# Editing a minibinder against lipoprotein LpqH

The target was lipoprotein LpqH from Corynebacterium.

Target sequence: MTTSTFTRIIATGIALSCALSGCTKQEATGNQEEASQATASAIPHNATQQQESTGSAYLNGYQILPAGTHAVCSTFGETRTVIIGDMPSKNAASFIMDGRGVRALSIADAEDSVEFTEYTVPVQVTHENGILTVSGQAEGTRMLSGKSQLLPMTFVVSVACP

Starting binder: DVHLRAVFFQLQVNARAEARLTGNPDVARMLKKIKEAEKAAAAADDKGALRILEELKKELNEKFGGDPEYKKFVEMANVLLDIGIEHLRKKMQ

Modelled complex:
């Protein structure tokens, strides 16, 4: 969608869809499971828990995803899955980890990417005050002018994730 | 299903980067199939998504598995495909 077109939308405020009775209906969307808070309590406590949140990412010391970037965090058992950014064609960070470490991670900007799997890269993990941070150094790929080269890159990824 | 979304997200980043770098139409076609699997999963067609991922894994290894220029692409994609396949199989029982 073109950004210029939704300028009008702001004026409508579609608030009518949600403002009133709490948009009882479609508003249950997101975690359409809002109503299911009660029903979800019947689910084993190792069930999948998903949260919209925010995060940030640094690649080679440069902040490629600013603080407050939209993120999603999901926990199932010991597995924690994170996506920061909404579009894989732009600056993006995502990882899947568990008690052994990072099973898969991908962090990219326009020129550089770090991707690794299978716990092959040792990472530092902190989880304090609801902020999960994964950092380390790994071989990355730099793509400039149609050429690629492999070089060590540093990364720091943070996400609000209970 | 954030776990599958992360798998598809990372598969797309990997394949798009490789398609840009190489211009290889087979990689571009694989990127299209990744998006088809994502669409199937979003429509709750887990069997369709699983079938496409299994097909992608076979094609990936047949076309690129012995090619050193695609080594990193293949390694990353294989693990992501395995994660997605494992997840879908578990979800379906």
């Amino acid at each position: 969608m073109t950004t210029s077109t939704f300028t009008r939308i702001i004026a409508t405020g579609i608030a009518l869809s949600c403002a009133l009775s709490g948009c009882t209906k479609q508003e249950a969307t997101g975690n359409q499971e809002e109503a299911s808070q009660a029903t979800a309590s019947a689910i084993p406590h190792n069930a999948t828990q998903q949260q919209e949140s925010t995060g940030s990412a640094y690649l080679n010391g440069y902040q490629i995803l600013p603080a407050g970037t939209h993120a999603v965090c999901s926990t199932f058992g010991e597995t924690r899955t994170v996506i920061i950014g909404d579009m894989p064609s732009k600056n993006a960070a995502s990882f899947i980890m568990d008690g052994r470490g990072v099973r898969a991670l991908s962090i990219a900007d326009a020129e550089d990417s770090v991707e690794f799997t299978e716990y092959t890269v040792p990472v530092q993990v902190t989880h304090e005050n609801g902020i999960l941070t994964v950092s380390g150094q790994a071989e990355g790929t730099r793509m400039l002018s149609g050429k690629s080269q492999l070089l060590p890159m540093t990364f720091v990824v943070s996400v609000a994730c209970p | 299903d954030v776990h599958l979304r992360a798998v598809f997200f990372q598969l797309q980043v990997n394949a798009r980067a490789e398609a840009r770098l190489t211009g290889n139409p087979d990689v571009a076609r694989m990127l299209k199939k990744i998006k088809e699997a994502e669409k199937a999963a979003a429509a709750a067609d887990d069997k369709g998504a699983l079938r496409i991922l299994e097909e992608l894994k076979k094609e990936l290894n047949e076309k690129f598995g012995g090619d050193p220029e695609y080594k990193k692409f293949v390694e990353m994609a294989n693990v992501l495909l395995d994660i997605g396949i494992e997840h879908l199989r578990k979800k379906m029982q």

All structures and changes in binding described here were computational predictions, not measurements.

## 1. p.Val2Asn

Val2, at the start of the binder's helix 1, nestled against the target's Gln50, Val72, Ser74 and Thr81. Replacing it with asparagine was expected to reduce affinity, so the starting design remained the reference, the design on which further edits were built. Asn2 held on to only Val72 and Ser74. A polar amide probably fitted this patch less well than valine's branched hydrocarbon.

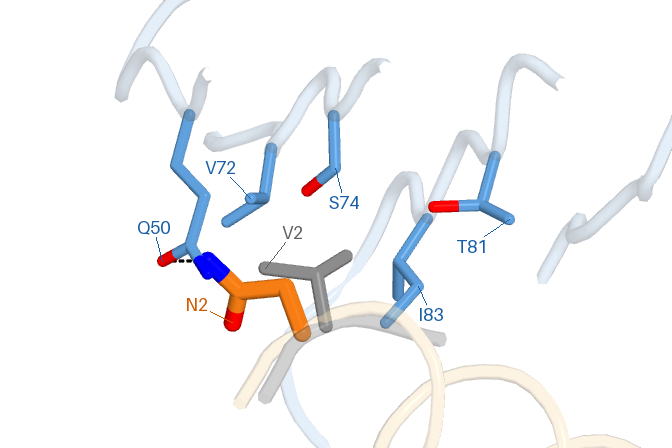
The p.Val2Asn edit, with the old side chain in gray, the new one in orange, and target residues Gln50, Val72, Ser74, Thr81 and Ile83 in blue. Throughout, dashed lines are the polar contacts of just the one model drawn; some don't hold up in repeat predictions, and the text doesn't count them.

## 2. p.Phe9His

Farther along helix 1, Phe9 lay against target Ile83, Met87, Pro88, Ala92 and Ser94. The histidine variant ranked higher and became the reference. His9 touched only Met87, so its own contacts did not explain the gain. The benefit may have arisen nearby, where binder His3 gained a hydrogen bond to target Ser74 and contact with Thr75.

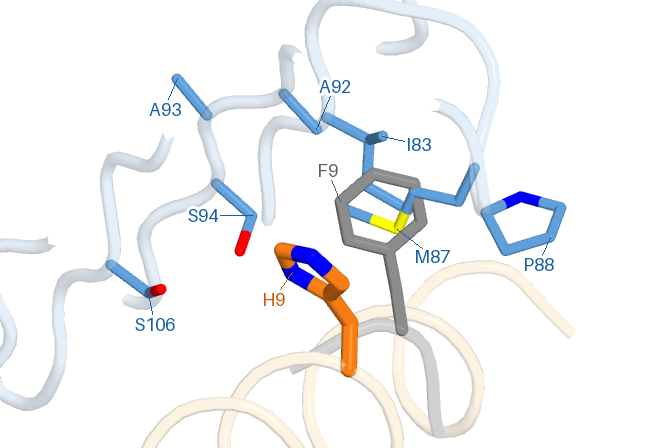
The p.Phe9His edit beside target Ile83, Met87, Pro88, Ala92 and Ser94.

## 3. p.His3Leu, p.His9Phe and p.Gln10Met

All three edits fell in helix 1. His3 had hydrogen-bonded to target Ser74 and Thr81, and His9 had touched target Met87. Gln10 had hydrogen-bonded to target Ser94 while resting on the strand from Ala104 to Ser106. The combination was expected to enhance affinity and was carried forward.

Leu3 moved onto target Ile96, and the restored Phe9 covered target Met87, Ala92, Ala93, Ser94 and Ser106. Met10 gave up glutamine's hydrogen bonds but spanned the target's Ser94–Ile96 and Ala104–Ser106 strands. Broader nonpolar packing plausibly outweighed the lost polar bonds, though no single edit could take the credit.

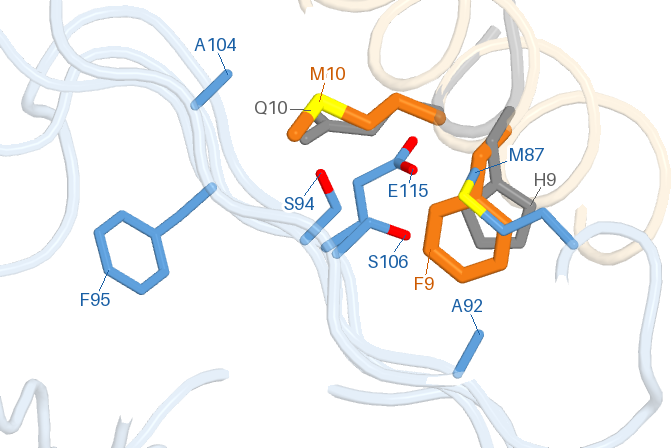
The p.Gln10Met and p.His9Phe edits among target Met87, Ala92, Ser94, Phe95, Ala104 and Ser106.

## 4. p.Val79Thr

In the binder's helix 4, Val79 leaned on target Thr117 and Glu118. Threonine left the ranking essentially unchanged and was not kept. Similar in shape to valine, it preserved those contacts and added a hydrogen bond to Glu118. That bond may only have repaid the cost of taking the hydroxyl away from water.

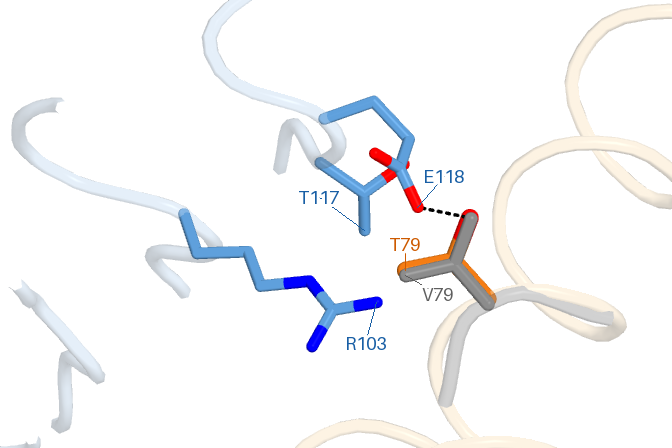
The p.Val79Thr edit near target Arg103, Thr117 and Glu118.

## 5. p.Leu21Tyr

Leu21, late in helix 1, sat among target Thr141, Ser148, Gln149 and Leu150. With tyrosine there, the variant ranked lower and was set aside. Tyr21 reached only Ser148, the binder shifted, and its Arg16 lost a hydrogen bond to the backbone of target Asp109. The larger, flat ring probably could not settle where leucine had.

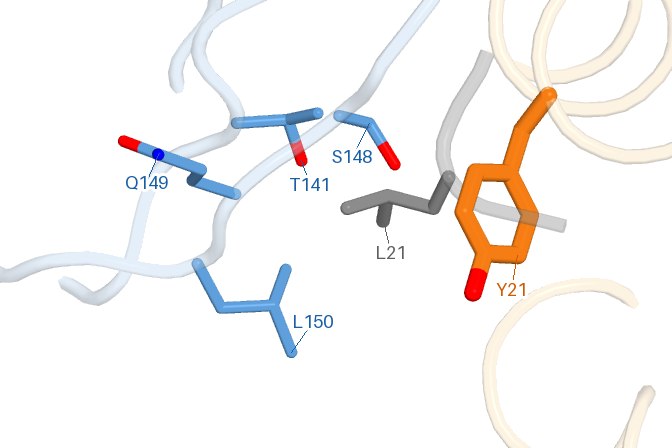
The p.Leu21Tyr edit with target Thr141, Ser148, Gln149 and Leu150.

## 6. p.Leu3Met and p.Met76Lys

Binder Leu3 touched target Ile96, while Met76 in helix 4 lay along target Glu115 and Thr117. Together, the edits were expected to enhance affinity, making this variant the new reference.

Met3 stayed on Ile96. Lys76 kept methionine's contacts and added a hydrogen bond to the Glu115 backbone, as suits a long hydrocarbon stem with a polar tip. Elsewhere, binder Glu86 formed a salt bridge with target Arg103, and binder Lys90 and Lys91 met target Phe76. Better seating of helix 4 was a plausible cause, but neither edit was tested alone.

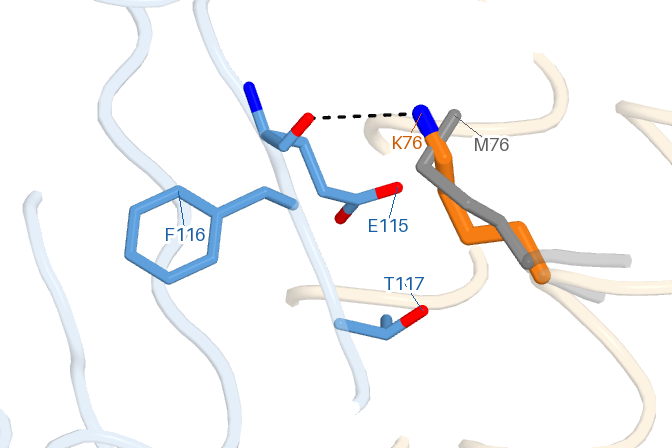
The p.Met76Lys edit alongside target Glu115, Phe116 and Thr117.

## 7. p.Ala6Ile, p.Met10Phe and p.Glu86Ile

In helix 1, Ala6 touched target Ile83 and Met10 bridged the target strands around Phe95 and Leu105. In helix 4, Glu86 paired with target Arg103. This variant ranked far lower, and the reference stood.

Ile6 reached more target surface, but Phe10 lost target Phe95 and Ile96, and Ile86 could not form the salt bridge. Binder Ala17 and Leu21 also came off target Thr141. Extra bulk may have disturbed the seating of helix 1, although its effect could not be separated from that of the lost charge.

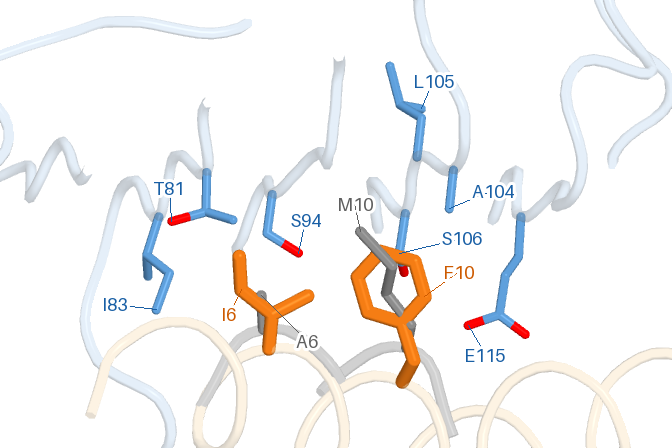
The p.Met10Phe and p.Ala6Ile edits facing target Thr81, Ile83, Ser94, Ala104, Leu105 and Ser106.

## 8. p.Phe9Met, p.Ala17Gly and p.Arg20Lys

Along helix 1, Phe9 covered the target patch around Met87 and Ala92, and Ala17 touched target Thr141. Arg20 lay against target Met143 and made a backbone hydrogen bond with Ser148. These edits were expected to reduce affinity sharply and were dropped.

Met9 contacted only target Ile83, Gly17 had no lasting partner, and Lys20 just grazed Met143. Binder Leu21 lost part of its site too. Glycine was a reasonable suspect, since it removes a methyl group and tends to destabilize helices, but any of the edits could have contributed.

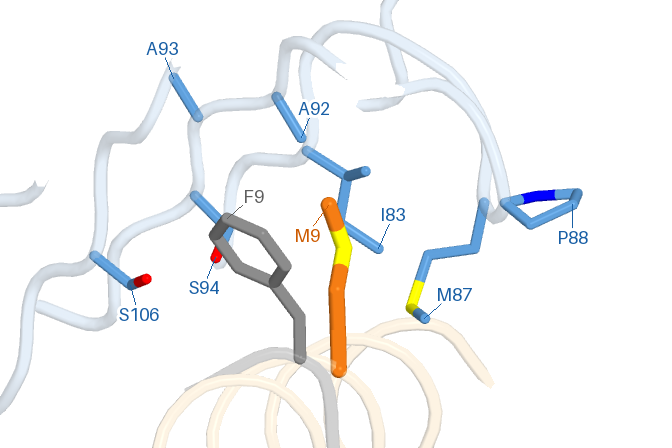
The p.Phe9Met edit beside target Ile83, Met87, Pro88, Ala92 and Ser94.

## 9. p.Leu80His and p.Ile83Glu

On the binder's helix 4, Leu80 rested against target Thr117, and the binder's own Ile83 against target Arg103. The pair ranked far lower than the reference and went no further. His80 hydrogen-bonded to target Glu118 and Glu83 formed a salt bridge with Arg103, but the binder now docked differently. The nonpolar side chains had probably supported the original arrangement in a way the new polar bonds could not.

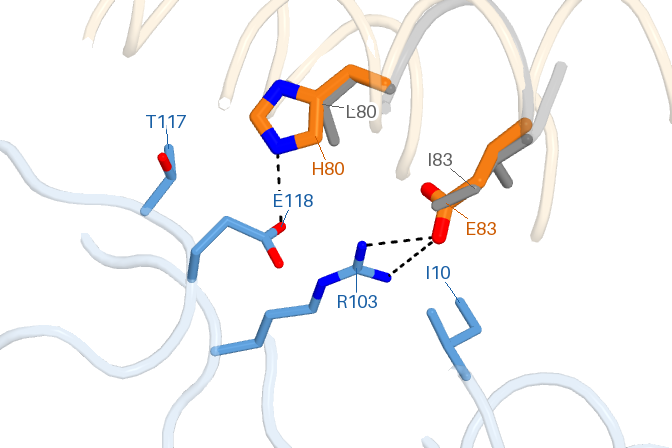
The p.Leu80His and p.Ile83Glu edits near target Arg103, Thr117 and Glu118, with the old binder superimposed on the new pose.

## 10. p.Glu38Thr

Glu38, in the binder's helix 2, had no consistent contact with the target. Predicted affinity was about the same with threonine, so the reference was retained. Thr38 found no partner either, which likely explained the indifference.

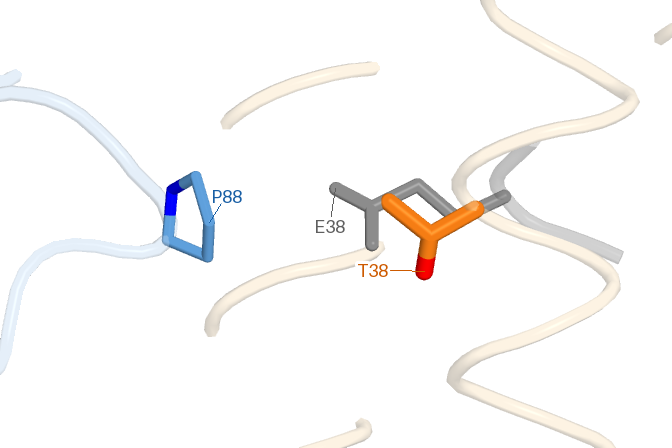
The p.Glu38Thr edit, shown with target Pro88.

## 11. p.Met10Asn and p.Lys76Ile

Binder Met10 stretched across the target's Ser94–Ile96 and Ala104–Ser106 strands, and binder Lys76 bonded to the backbone of target Glu115. Changing both was expected to reduce affinity greatly, and neither edit was kept.

Asn10 traded that packing for hydrogen bonds to Ser94 and Ser106. Ile76 still touched target Glu115 and Thr117 but lost the backbone bond. The binder shifted, and the end of helix 4 left target Phe76. Asparagine was probably too short and polar to stand in for methionine, though the lysine's loss may also have mattered.

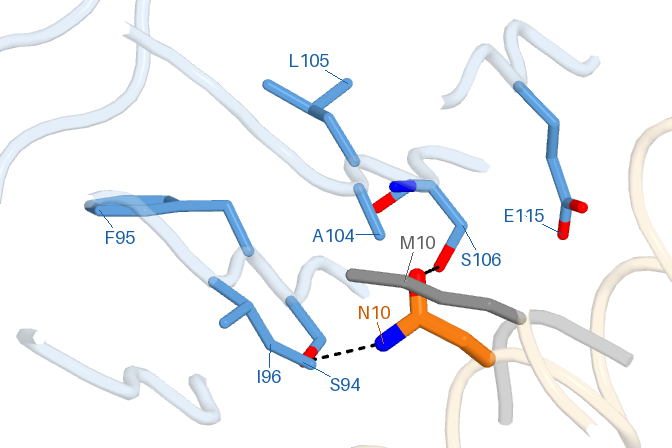
The p.Met10Asn edit over target Ser94, Phe95, Ile96, Ala104, Leu105 and Ser106.

## 12. p.Val2Ile

In the reference, binder Val2 contacted target Gln50, Val72, Ser74, Thr81 and Ile83. Isoleucine ranked about level and was not adopted. It met the same partners, which, taken with the asparagine result, suggested that branched, nonpolar character mattered more here than exact size.

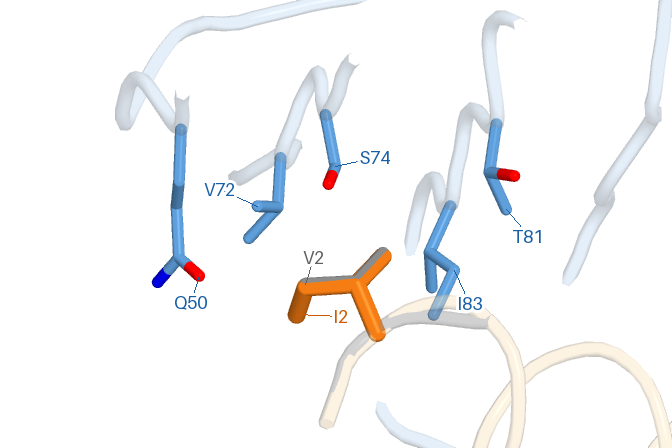
The p.Val2Ile edit among target Gln50, Val72, Ser74, Thr81 and Ile83.

## 13. p.Phe9Met, p.Val13Leu and p.Val79His

Binder Phe9 lay between the target's Met87–Pro88 loop and nearby strands. A helical turn away, Val13 touched target Ser106 and Glu115, while Val79 in helix 4 met target Thr117 and Glu118. Little change in affinity was expected, and the reference stayed.

Met9 kept only target Ala92, Leu13 moved to target Ala108, and His79 added a hydrogen bond to Thr117. The ring at position 9 thus seemed dispensable, at least with these companions. That hinted that p.Phe9Met was not the sole cause of variant 8's fall.

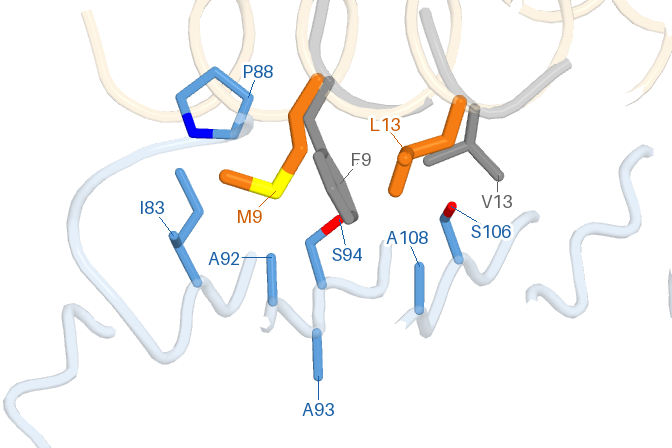
The p.Phe9Met and p.Val13Leu edits with target Pro88, Ala92, Ser94, Ser106 and Ala108.

## 14. p.Ala42Arg

Ala42, in the binder's helix 2, made no lasting contact with the target. The arginine variant ranked much like the reference and did not replace it. Arg42 also stayed clear of the interface, presumably leaving its size and charge little to act on.

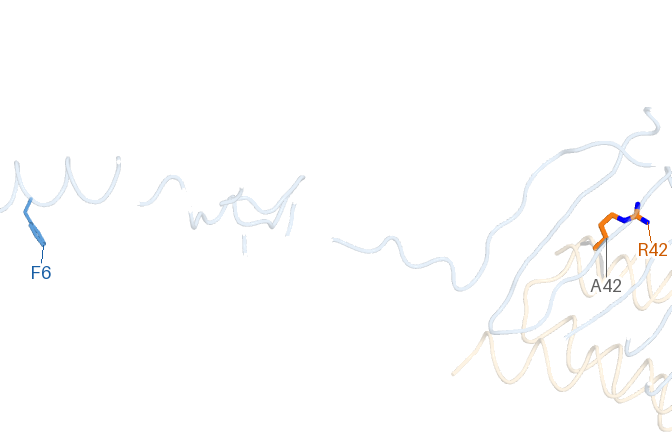
The p.Ala42Arg edit, shown with target Phe6.

## 15. p.Met10Leu and p.Arg16Tyr

In helix 1, Met10 spanned the target strands around Phe95 and Leu105, and Arg16 hydrogen-bonded to the backbone of target Asp109. A far lower ranking followed, and the edits were discarded.

Leu10 kept target Ala104–Ser106 but lost Ser94–Ile96, while Tyr16 found no stable partner. The salt bridge from binder Glu86 to target Arg103 also disappeared. Leucine may have lacked methionine's reach and flexibility, but losing arginine's bond was an equally possible cause.

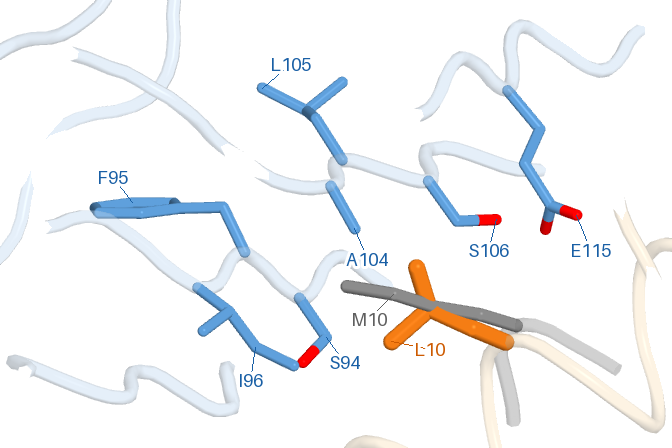
The p.Met10Leu edit over target Ser94, Phe95, Ile96, Ala104, Leu105 and Ser106.

## 16. p.Ala6Thr, p.Arg20Met and p.Ala42Met

Binder Ala6 touched target Ile83, binder Arg20 engaged target Met143 and Ser148, and binder Ala42 lay outside the interface. The variant ranked about the same as the reference and was not carried forward.

Thr6 switched to target Thr81 and Ile96 and hydrogen-bonded to Ser94, while Met42 remained unengaged. Met20 reproduced arginine's packing and backbone bond, suggesting that a positive charge was not required there.

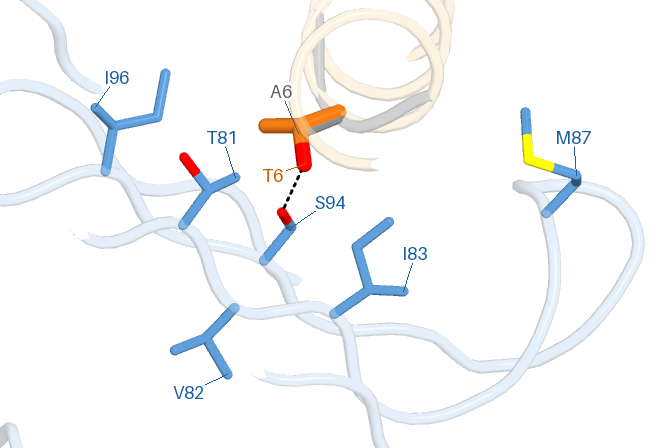
The p.Ala6Thr edit near target Thr81, Ile83, Ser94 and Ile96.

## The final design and what the target wants

Variant 6 was the best overall and ranked far higher than the starting design, from which it differed by p.His3Met, p.Gln10Met and p.Met76Lys.

Final binder: DVMLRAVFFMLQVNARAEARLTGNPDVARMLKKIKEAEKAAAAADDKGALRILEELKKELNEKFGGDPEYKKFVEKANVLLDIGIEHLRKKMQ

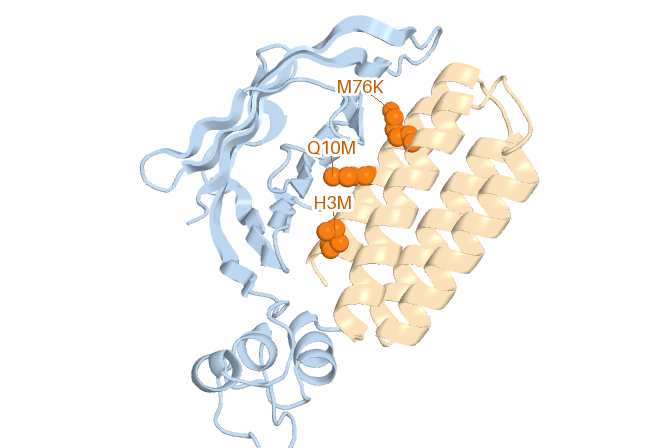
The whole final complex, with the target in pale blue, the binder in pale orange, and side chains that differ from the start as orange spheres.

The confidently predicted interface rested on the binder's helices 1 and 4. In helix 1, the predictions favored a branched nonpolar residue at position 2, methionine at 3 against target Ile96, and leucine at 21 beside target Leu150. At 10 they favored a long, flexible methionine across the target's strands. Every variant that replaced it ranked far lower, although each carried other edits. Ala17 and Arg16, with its bond to the target backbone, looked worth keeping on similarly mixed evidence. Position 9 accepted phenylalanine, histidine or, in one combination, methionine.

In helix 4, the favored pattern was Lys76 bonding to the backbone of target Glu115, nonpolar residues at 80 and 83, and Glu86 opposite target Arg103, though none was tested alone. Binder position 79 tolerated polar side chains, and edits at 38 and 42 made little difference.

The predictions argued against asparagine at 2 and tyrosine at 21 and, less certainly, against glycine at 17 or added bulk at both 6 and 10. They also cautioned against giving up nonpolar packing at 10, 80 and 83 in exchange for new hydrogen bonds or salt bridges.